Side-chain changes in a nanobody directed at a NUDIX domain-containing protein

The target is a NUDIX domain-containing protein from Actinomycetota.

Target sequence, possibly a single domain: MTDRFVLVPASYVYLLREGDAGTEVLLQLRQGTPYMDGHWAAAAAGHVERGETAYDAARREALEELGVTDVSLDLEFTMQRTQHGEPIDERVDWFFTARSWTGTPRVVEPDKAAAIEWFPLSALPEPMVPHEACALAHLSSGAVYLTFGF

Starting nanobody, numbered sequentially like the target: EVQLVESGGRLVRTGGSLRLSCAASGFTFSKSWMGWFRQAPGKEREVVAAIILPRDRTWHADFVKGRFTISRDNAKNTVYLQMNSLKPEDTAVYYCAAFVPSPRYSHPWKTYWGQGTQVTVSS

The two are predicted to dock like this:
Amino acid sequence: MTDRFVLVPASYVYLLREGDAGTEVLLQLRQGTPYMDGHWAAAAAGHVERGETAYDAARREALEELGVTDVSLDLEFTMQRTQHGEPIDERVDWFFTARSWTGTPRVVEPDKAAAIEWFPLSALPEPMVPHEACALAHLSSGAVYLTFGF
Amino acid sequence: EVQLVESGGRLVRTGGSLRLSCAASGFTFSKSWMGWFRQAPGKEREVVAAIILPRDRTWHADFVKGRFTISRDNAKNTVYLQMNSLKPEDTAVYYCAAFVPSPRYSHPWKTYWGQGTQVTVSS
């Protein structure tokens, strides 16, 4: 039996709005998780499941984590990343932004997120999940493919 | 032409039960996400429950978990919302929605809404 190198796919959704101080992004404070506990991250994100596109996963995660639908997803770029460890650490991430949606975002899964909050893109909170800080820094850069951890 | 027609909304007492129905036509029902939304006076429209693809996986908002159940019958092109243990705060207009993928573009989809059905829960 031949094992092939595989990448674990995930989708990330950055809700954006225009505030008085420029563009703001909705982030969540992770809690109660083994990964990046206590770090700020995309308000909705998760693995792409069998039978889904990355777009399908993004809108599903927005529903499941924030209780919003009809998100106006724009694909910004993909990121291939590694931590040089376990197979789960070999990733391909699809990063979406959205500027309109139905419903009011809220923490639907309080066991996994302590809070959600809007931050200016120019003044992101610390600590951020590191690969997401990289992703947010490249919004509007024109990049279509990013790497992280190589 | 996409049509969504809700029925079953009425006045009920606290603790009562109600089933809403939504008859759908004009799209491929079994290949679309379906949802129930509600809008109370002075509030924004919010998703109550959804059936999402693949495999008709169901999702229910935290404020209705254990009380409401979404289901659908693909043979009848109908989606249902069974509402149990109703509370006055469930009073709202309930809307059926369909999220229909556009065949022309890879990812735009359109959301279609029914006209709504009023549910009123008295104390």
């Amino acid at each position: 039996m031949t094992d092939r190198f595989v990448l674990v796919p995930a989708s990330y959704v950055y809700l954006l709005r225009e505030g008085d101080a420029g563009t703001e992004v909705l982030l969540q404070l992770r809690q109660g998780t083994p990964y990046m506990d206590g770090h700020w991250a995309a308000a909705a994100a998760g693995h792409v499941e069998r039978g889904e596109t990355a777009y399908d996963a993004a809108r599903r995660e927005a529903l499941e984590e924030l209780g919003v639908t009809d998100v106006s997803l724009d694909l910004e770029f993909t990121m291939q990343r590694t931590q040089h460890g376990e197979p789960i650490d070999e990733r391909v991430d699809w990063f979406f932004t959205a500027r309109s949606w139905t419903g009011t975002p809220r923490v639907v899964e309080p066991d996994k997120a302590a809070a959600i909050e809007w931050f200016p893109l120019s003044a992101l909170p610390e600590p951020m999940v590191p690969h997401e800080a990289c992703a947010l820094a490249h919004l509007s850069s024109g990049a279509v493919y990013l790497t992280f951890g190589f | 032409e996409v049509q969504l027609v809700e029925s079953g909304g009425r006045l009920v007492r606290t603790g009562g039960s109600l089933r809403l129905s939504c008859a759908a036509s004009g799209f491929t029902f079994s290949k679309s996400w379906m949802g129930w939304f509600r809008q109370a006076p002075g509030k924004e429209r919010e998703v109550v429950a959804a059936i999402i693809l693949p495999r008709d996986r169901t999702w229910h908002a935290d404020f209705v978990k254990g009380r409401f159940t979404i289901s659908r019958d693909n043979a009848k092109n109908t989606v249902y919302l069974q509402m149990n243990s109703l509370k006055p705060e469930d009073t709202a207009v309930y809307y059926c929605a369909a999220f229909v993928p556009s065949p022309r573009y890879s990812h735009p989809w359109k959301t279609y809404w029914g006209q709504g059905t009023q549910v009123t829960v008295s104390s």

All structures and effects on binding are computed, and none has been tested by experiment.

The first variant, L53S+R55H, alters two CDR2 residues that have no stable contact with the target. It is predicted to engage the target more tightly than the starting nanobody does. Ser53 remains free, while His55 forms a hydrogen bond to the backbone of target Arg50. That bond may help, although the two changes are not separated. Both enter the parent sequence, the best design so far.

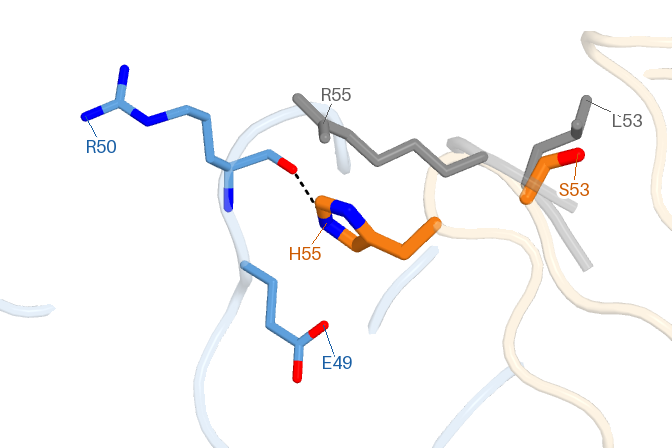
L53S+R55H near target Glu49 and Arg50, with old side chains gray, new ones orange and target residues blue. Here and below, any dashes link polar atoms that lie close in one sampled model; the description keeps to bonds found in a majority of the models.

P54Y+W109A replaces Pro54, which rests against target Gly51, and Trp109, which lies against target Arg59. Predicted binding falls sharply, and the pair is discarded. No reliable bound arrangement emerges, so crowding by tyrosine and loss of the tryptophan surface are only possible explanations.

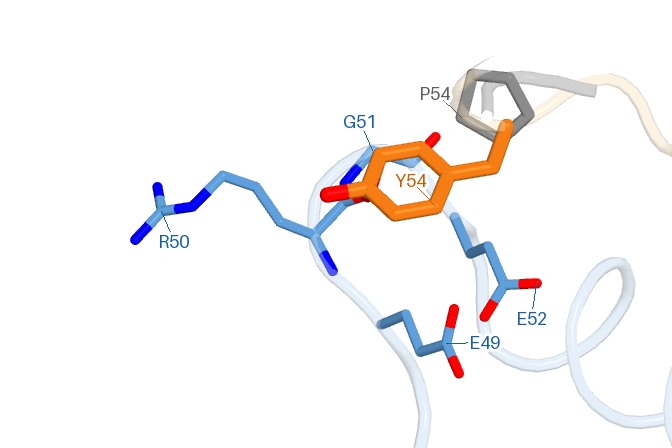
P54Y beside target Glu49, Arg50, Gly51 and Glu52.

I52D replaces an isoleucine that contacts target Arg60 and Leu63. Following this change, the nanobody is expected to bind far less tightly, and the parent sequence stands. The variant cannot be placed with confidence. Despite the nearby positive charge, a short carboxylate seems a poor substitute for nonpolar bulk.

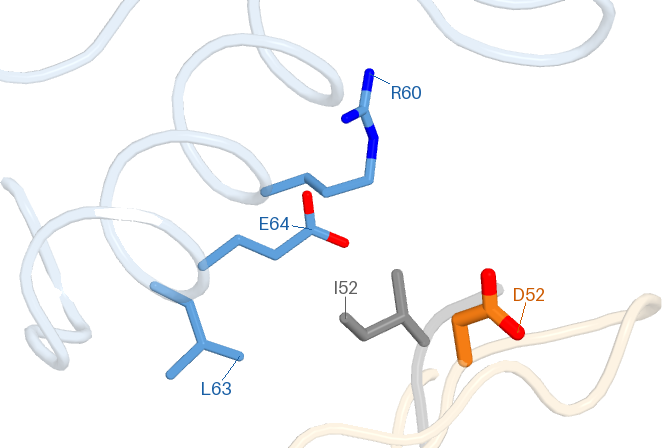
I52D superimposed on the parent pose, with target Arg60, Leu63 and Glu64.

In CDR3, S102N+P108E changes Ser102, which has no lasting contact, and Pro108, which grazes target Arg59. The modelled hold becomes tighter, and both changes are kept. Asn102 still has no partner and Glu108 only brushes the same arginine, so the contacts do not explain the gain.

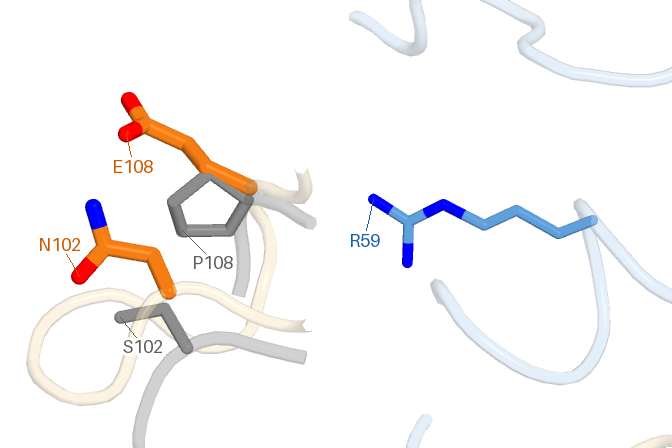
S102N+P108E with target Arg59.

W59M+W109I replaces two tryptophans, Trp59 against target Leu63, Glu64 and Gly67, and Trp109 against target Arg59. The pair is predicted to be strongly detrimental and is dropped. Ile109 keeps the arginine contact, but Met59 reaches only Glu64, and binder Asp62 loses its salt bridge to target Arg106. The smaller side chains probably cover too little surface.

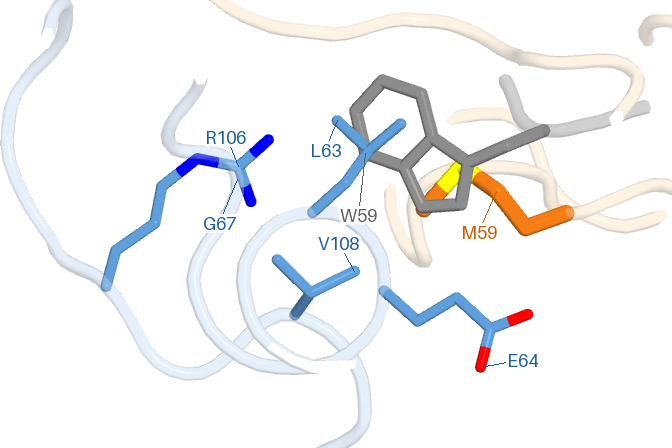
W59M among target Leu63, Glu64, Gly67, Arg106 and Val108.

R57E+W59M alters Trp59 again, together with Arg57, which forms salt bridges to target Glu49 and Glu64 while lying near target Arg60. This variant is computed to engage the target far less tightly than the parent sequence, which is retained. Its placement is uncertain, but a glutamate facing two acidic residues would plausibly be repelled.

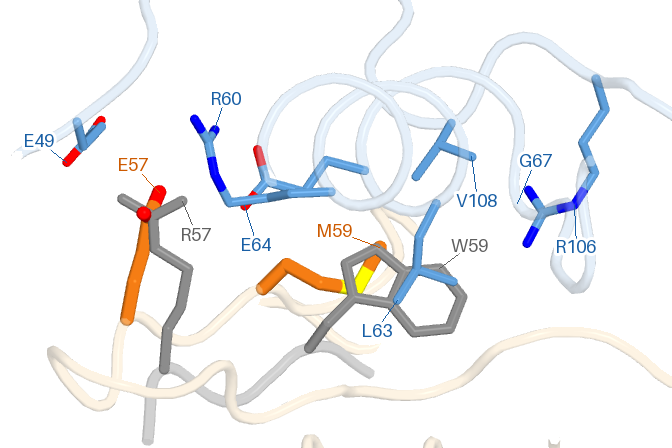
R57E+W59M near target Glu49, Arg60, Leu63 and Glu64.

A50V+W109R changes Ala50, in slight contact with target Leu63, and the tryptophan against target Arg59. Predicted binding rises, and both changes are carried forward. Val50 now sits against the leucine. Arg109 stays alongside target Arg59 despite their like charges and forms a salt bridge to target Asp56, which binder Trp33 now also touches. Better nonpolar filling and charge pairing may both contribute.

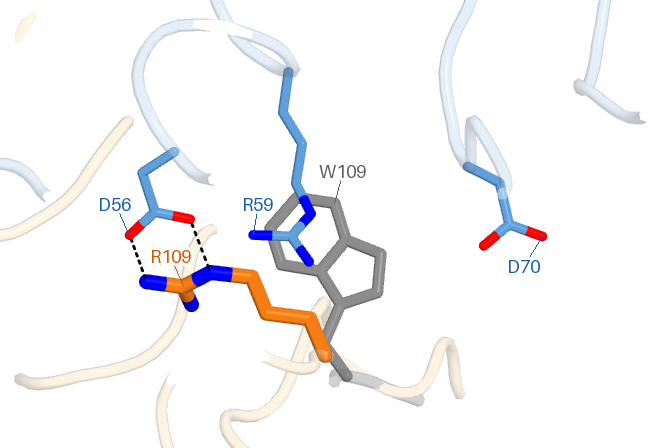
W109R with target Asp56, Arg59 and Asp70.

I52D+W59I replaces Ile52, against target Arg60, and Trp59, against target Leu63, Glu64 and Gly67. Following these changes, binding is expected to be much weaker, and neither is kept. No dependable complex is obtained, as with I52D alone, so the aspartate may suffice to explain the loss.

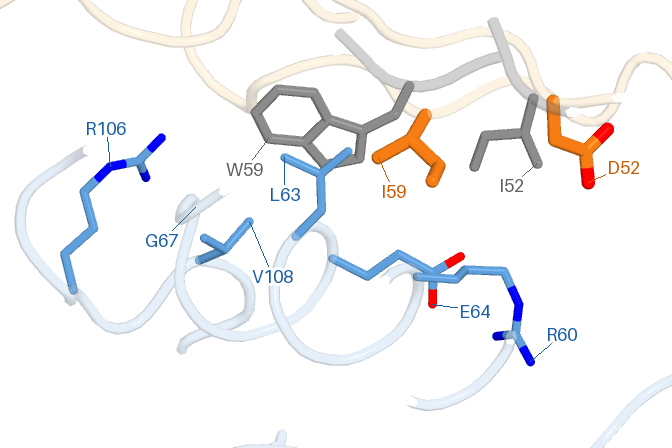
I52D+W59I near target Arg60, Leu63, Glu64 and Gly67.

R109W restores tryptophan in place of the arginine that contacts target Asp56 and Arg59. The modelled hold loosens, and Arg109 stays. Tryptophan still meets target Arg59, but the salt bridge disappears, as does the contact of binder Trp33 with Asp56. With Val50 unchanged, this comparison isolates a benefit of Arg109, probably from charge pairing.

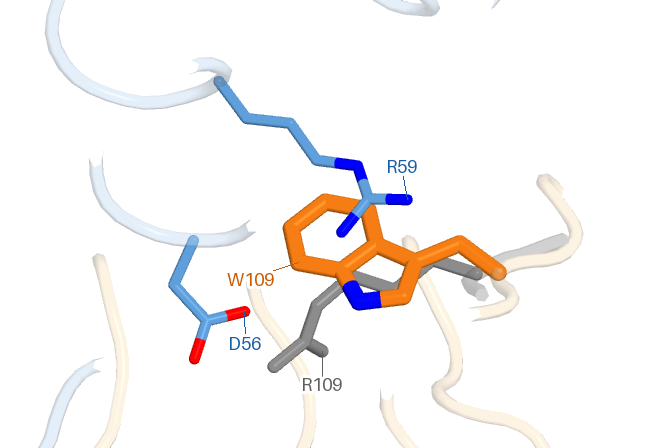
R109W beside target Asp56 and Arg59.

I52Y puts an aromatic ring where isoleucine touches target Arg60. The change is predicted to be beneficial and joins the parent sequence. Tyr52 preserves that contact and adds a hydrogen bond to target Glu64, suggesting that the site suits a large side chain with a polar tip. Elsewhere, binder Phe37 reaches target Leu63 and binder Glu44 gains hydrogen bonds to target Thr104, while Trp59 leaves target Leu63 and Gly67.

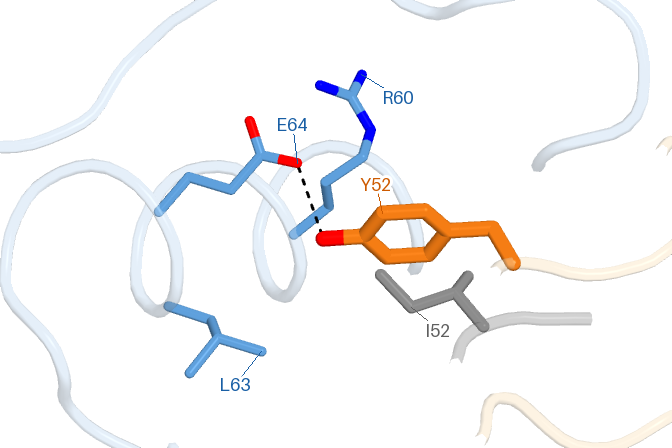
I52Y with target Arg60, Leu63 and Glu64.

Y52Q+K110N replaces this tyrosine and Lys110, which lightly touches target Asp70. The variant is predicted to engage the target less tightly than the parent sequence and is set aside. Gln52 contacts target Arg60 without bonding to Glu64, Asn110 has no stable partner, and the bonds to target Thr104 vanish. Losing tyrosine is the likelier cause, though it is not isolated.

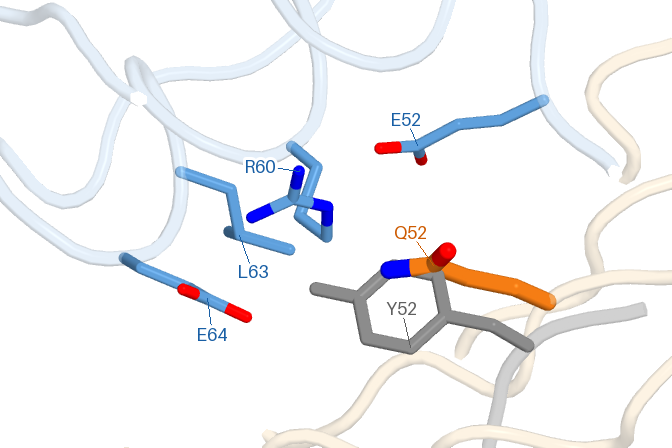
Y52Q among target Glu52, Arg60, Leu63 and Glu64.

Y52N+R57S changes two partners of target Glu64, the hydrogen-bonded Tyr52 and the salt-bridged Arg57. Computed binding drops steeply, and the parent sequence stands. Neither Asn52 nor Ser57 maintains a contact, presumably because both are too short to reach the target helix.

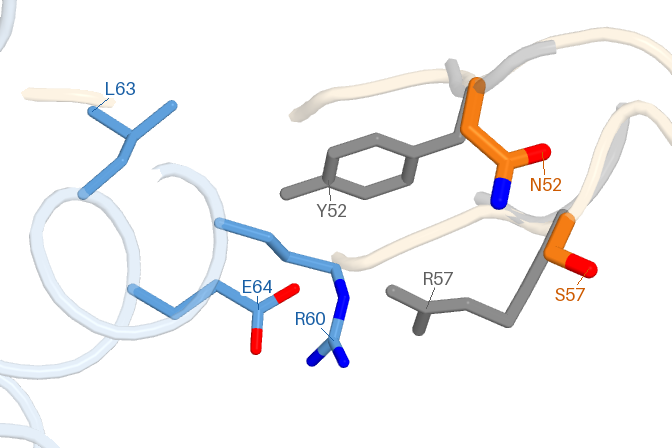
Y52N+R57S facing target Arg60, Leu63 and Glu64.

F99H+E108F replaces Phe99, against target Leu63 and Thr69, and Glu108, at the edge of target Arg59. Following these changes, the nanobody is expected to bind far less tightly, and both are dropped. His99 only skims its two partners, and Phe108 remains peripheral. The smaller, more polar ring at position 99 may fit this patch poorly, although the other change could contribute.

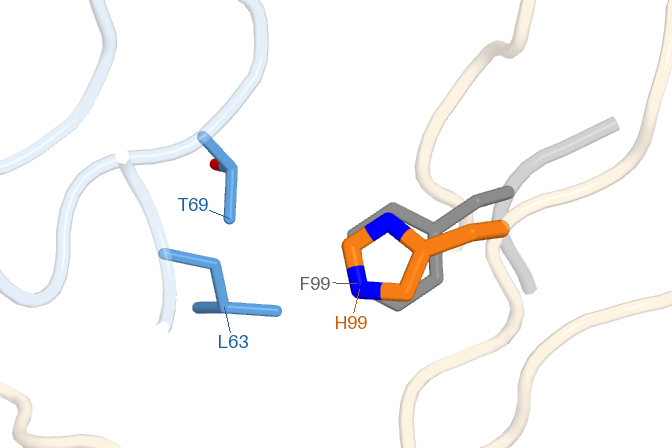
F99H beside target Leu63 and Thr69.

W59M, now made alone, replaces a tryptophan that here contacts target Glu64 and Val108. The modelled hold is looser, and Trp59 is retained. Methionine touches the glutamate but misses the valine, suggesting that the breadth of the indole ring matters.

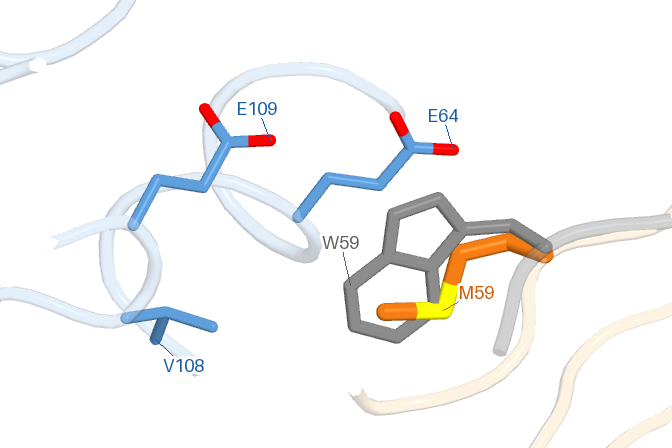
W59M with target Glu64, Val108 and Glu109.

Y52E+P54T changes the tyrosine at target Arg60 and Glu64 and the proline at target Gly51. The pair is predicted to be strongly detrimental and is discarded. Binder Glu52 forms a salt bridge to Arg60 but lies near the target's own Glu52, and Thr54 scarcely reaches Gly51. Repulsion and lost close contact may outweigh the new charge pair.

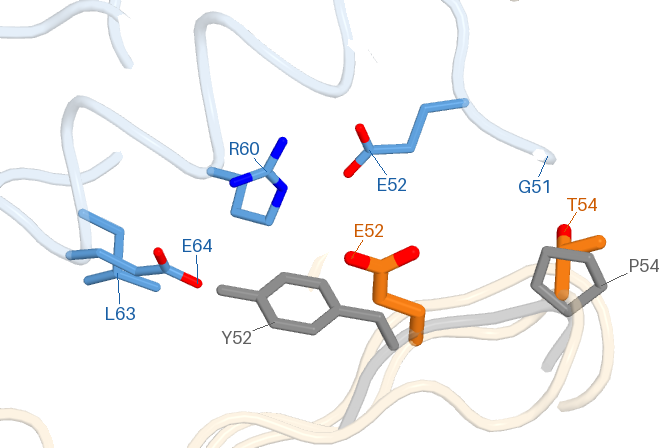
Y52E+P54T near target Gly51, Glu52, Arg60 and Glu64.

W59R+K110H replaces Trp59, against target Glu64 and Val108, and Lys110, which grazes target Asp70. This variant is computed to engage the target far less tightly than the parent sequence and is not kept. Binder Arg59 forms salt bridges to target Glu64 and Glu109 but loses Val108, while His110 remains marginal. Charge pairing apparently cannot replace the aromatic surface, though the two changes are not separated.

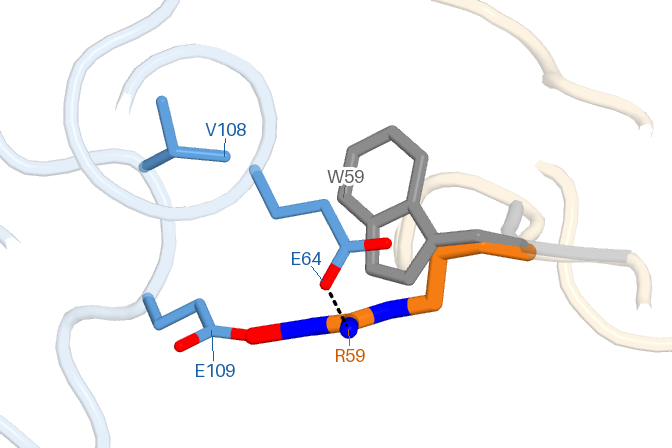
W59R with target Glu64, Val108 and Glu109.

The best design overall carries A50V+I52Y+L53S+R55H+S102N+P108E+W109R. It is predicted to bind far more tightly than the starting nanobody, with a confidently modelled interface.

Final sequence: EVQLVESGGRLVRTGGSLRLSCAASGFTFSKSWMGWFRQAPGKEREVVAVIYSPHDRTWHADFVKGRFTISRDNAKNTVYLQMNSLKPEDTAVYYCAAFVPNPRYSHERKTYWGQGTQVTVSS

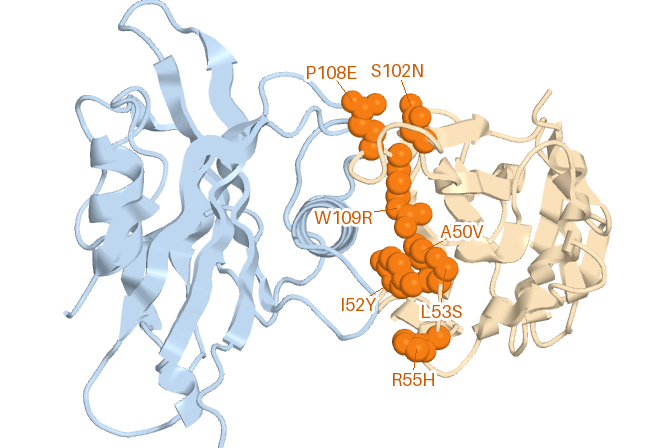
The final complex, with the target pale blue, the binder pale orange and side chains that differ from the start as orange spheres.

The predictions favor a binder that covers the target helix bearing Asp56, Arg59, Arg60, Leu63 and Glu64 with large side chains and well-placed polar groups. Single changes support tyrosine at binder position 52, tryptophan at 59 and arginine at 109. Paired changes suggest, less firmly, valine at 50 and phenylalanine at 99 against target Leu63, proline at 54 against target Gly51, and arginine at 57 opposite target Glu64. Binder Trp33, Phe37, Glu44, Val47, His107 and Thr111 also form the interface but are never varied. The predictions disfavor acidic or amide side chains at binder position 52 and, more tentatively, an acidic or short one at 57. Trading an aromatic ring for a salt bridge is favored at position 109, but variants making that trade at 52 or 59 are predicted to bind much more weakly.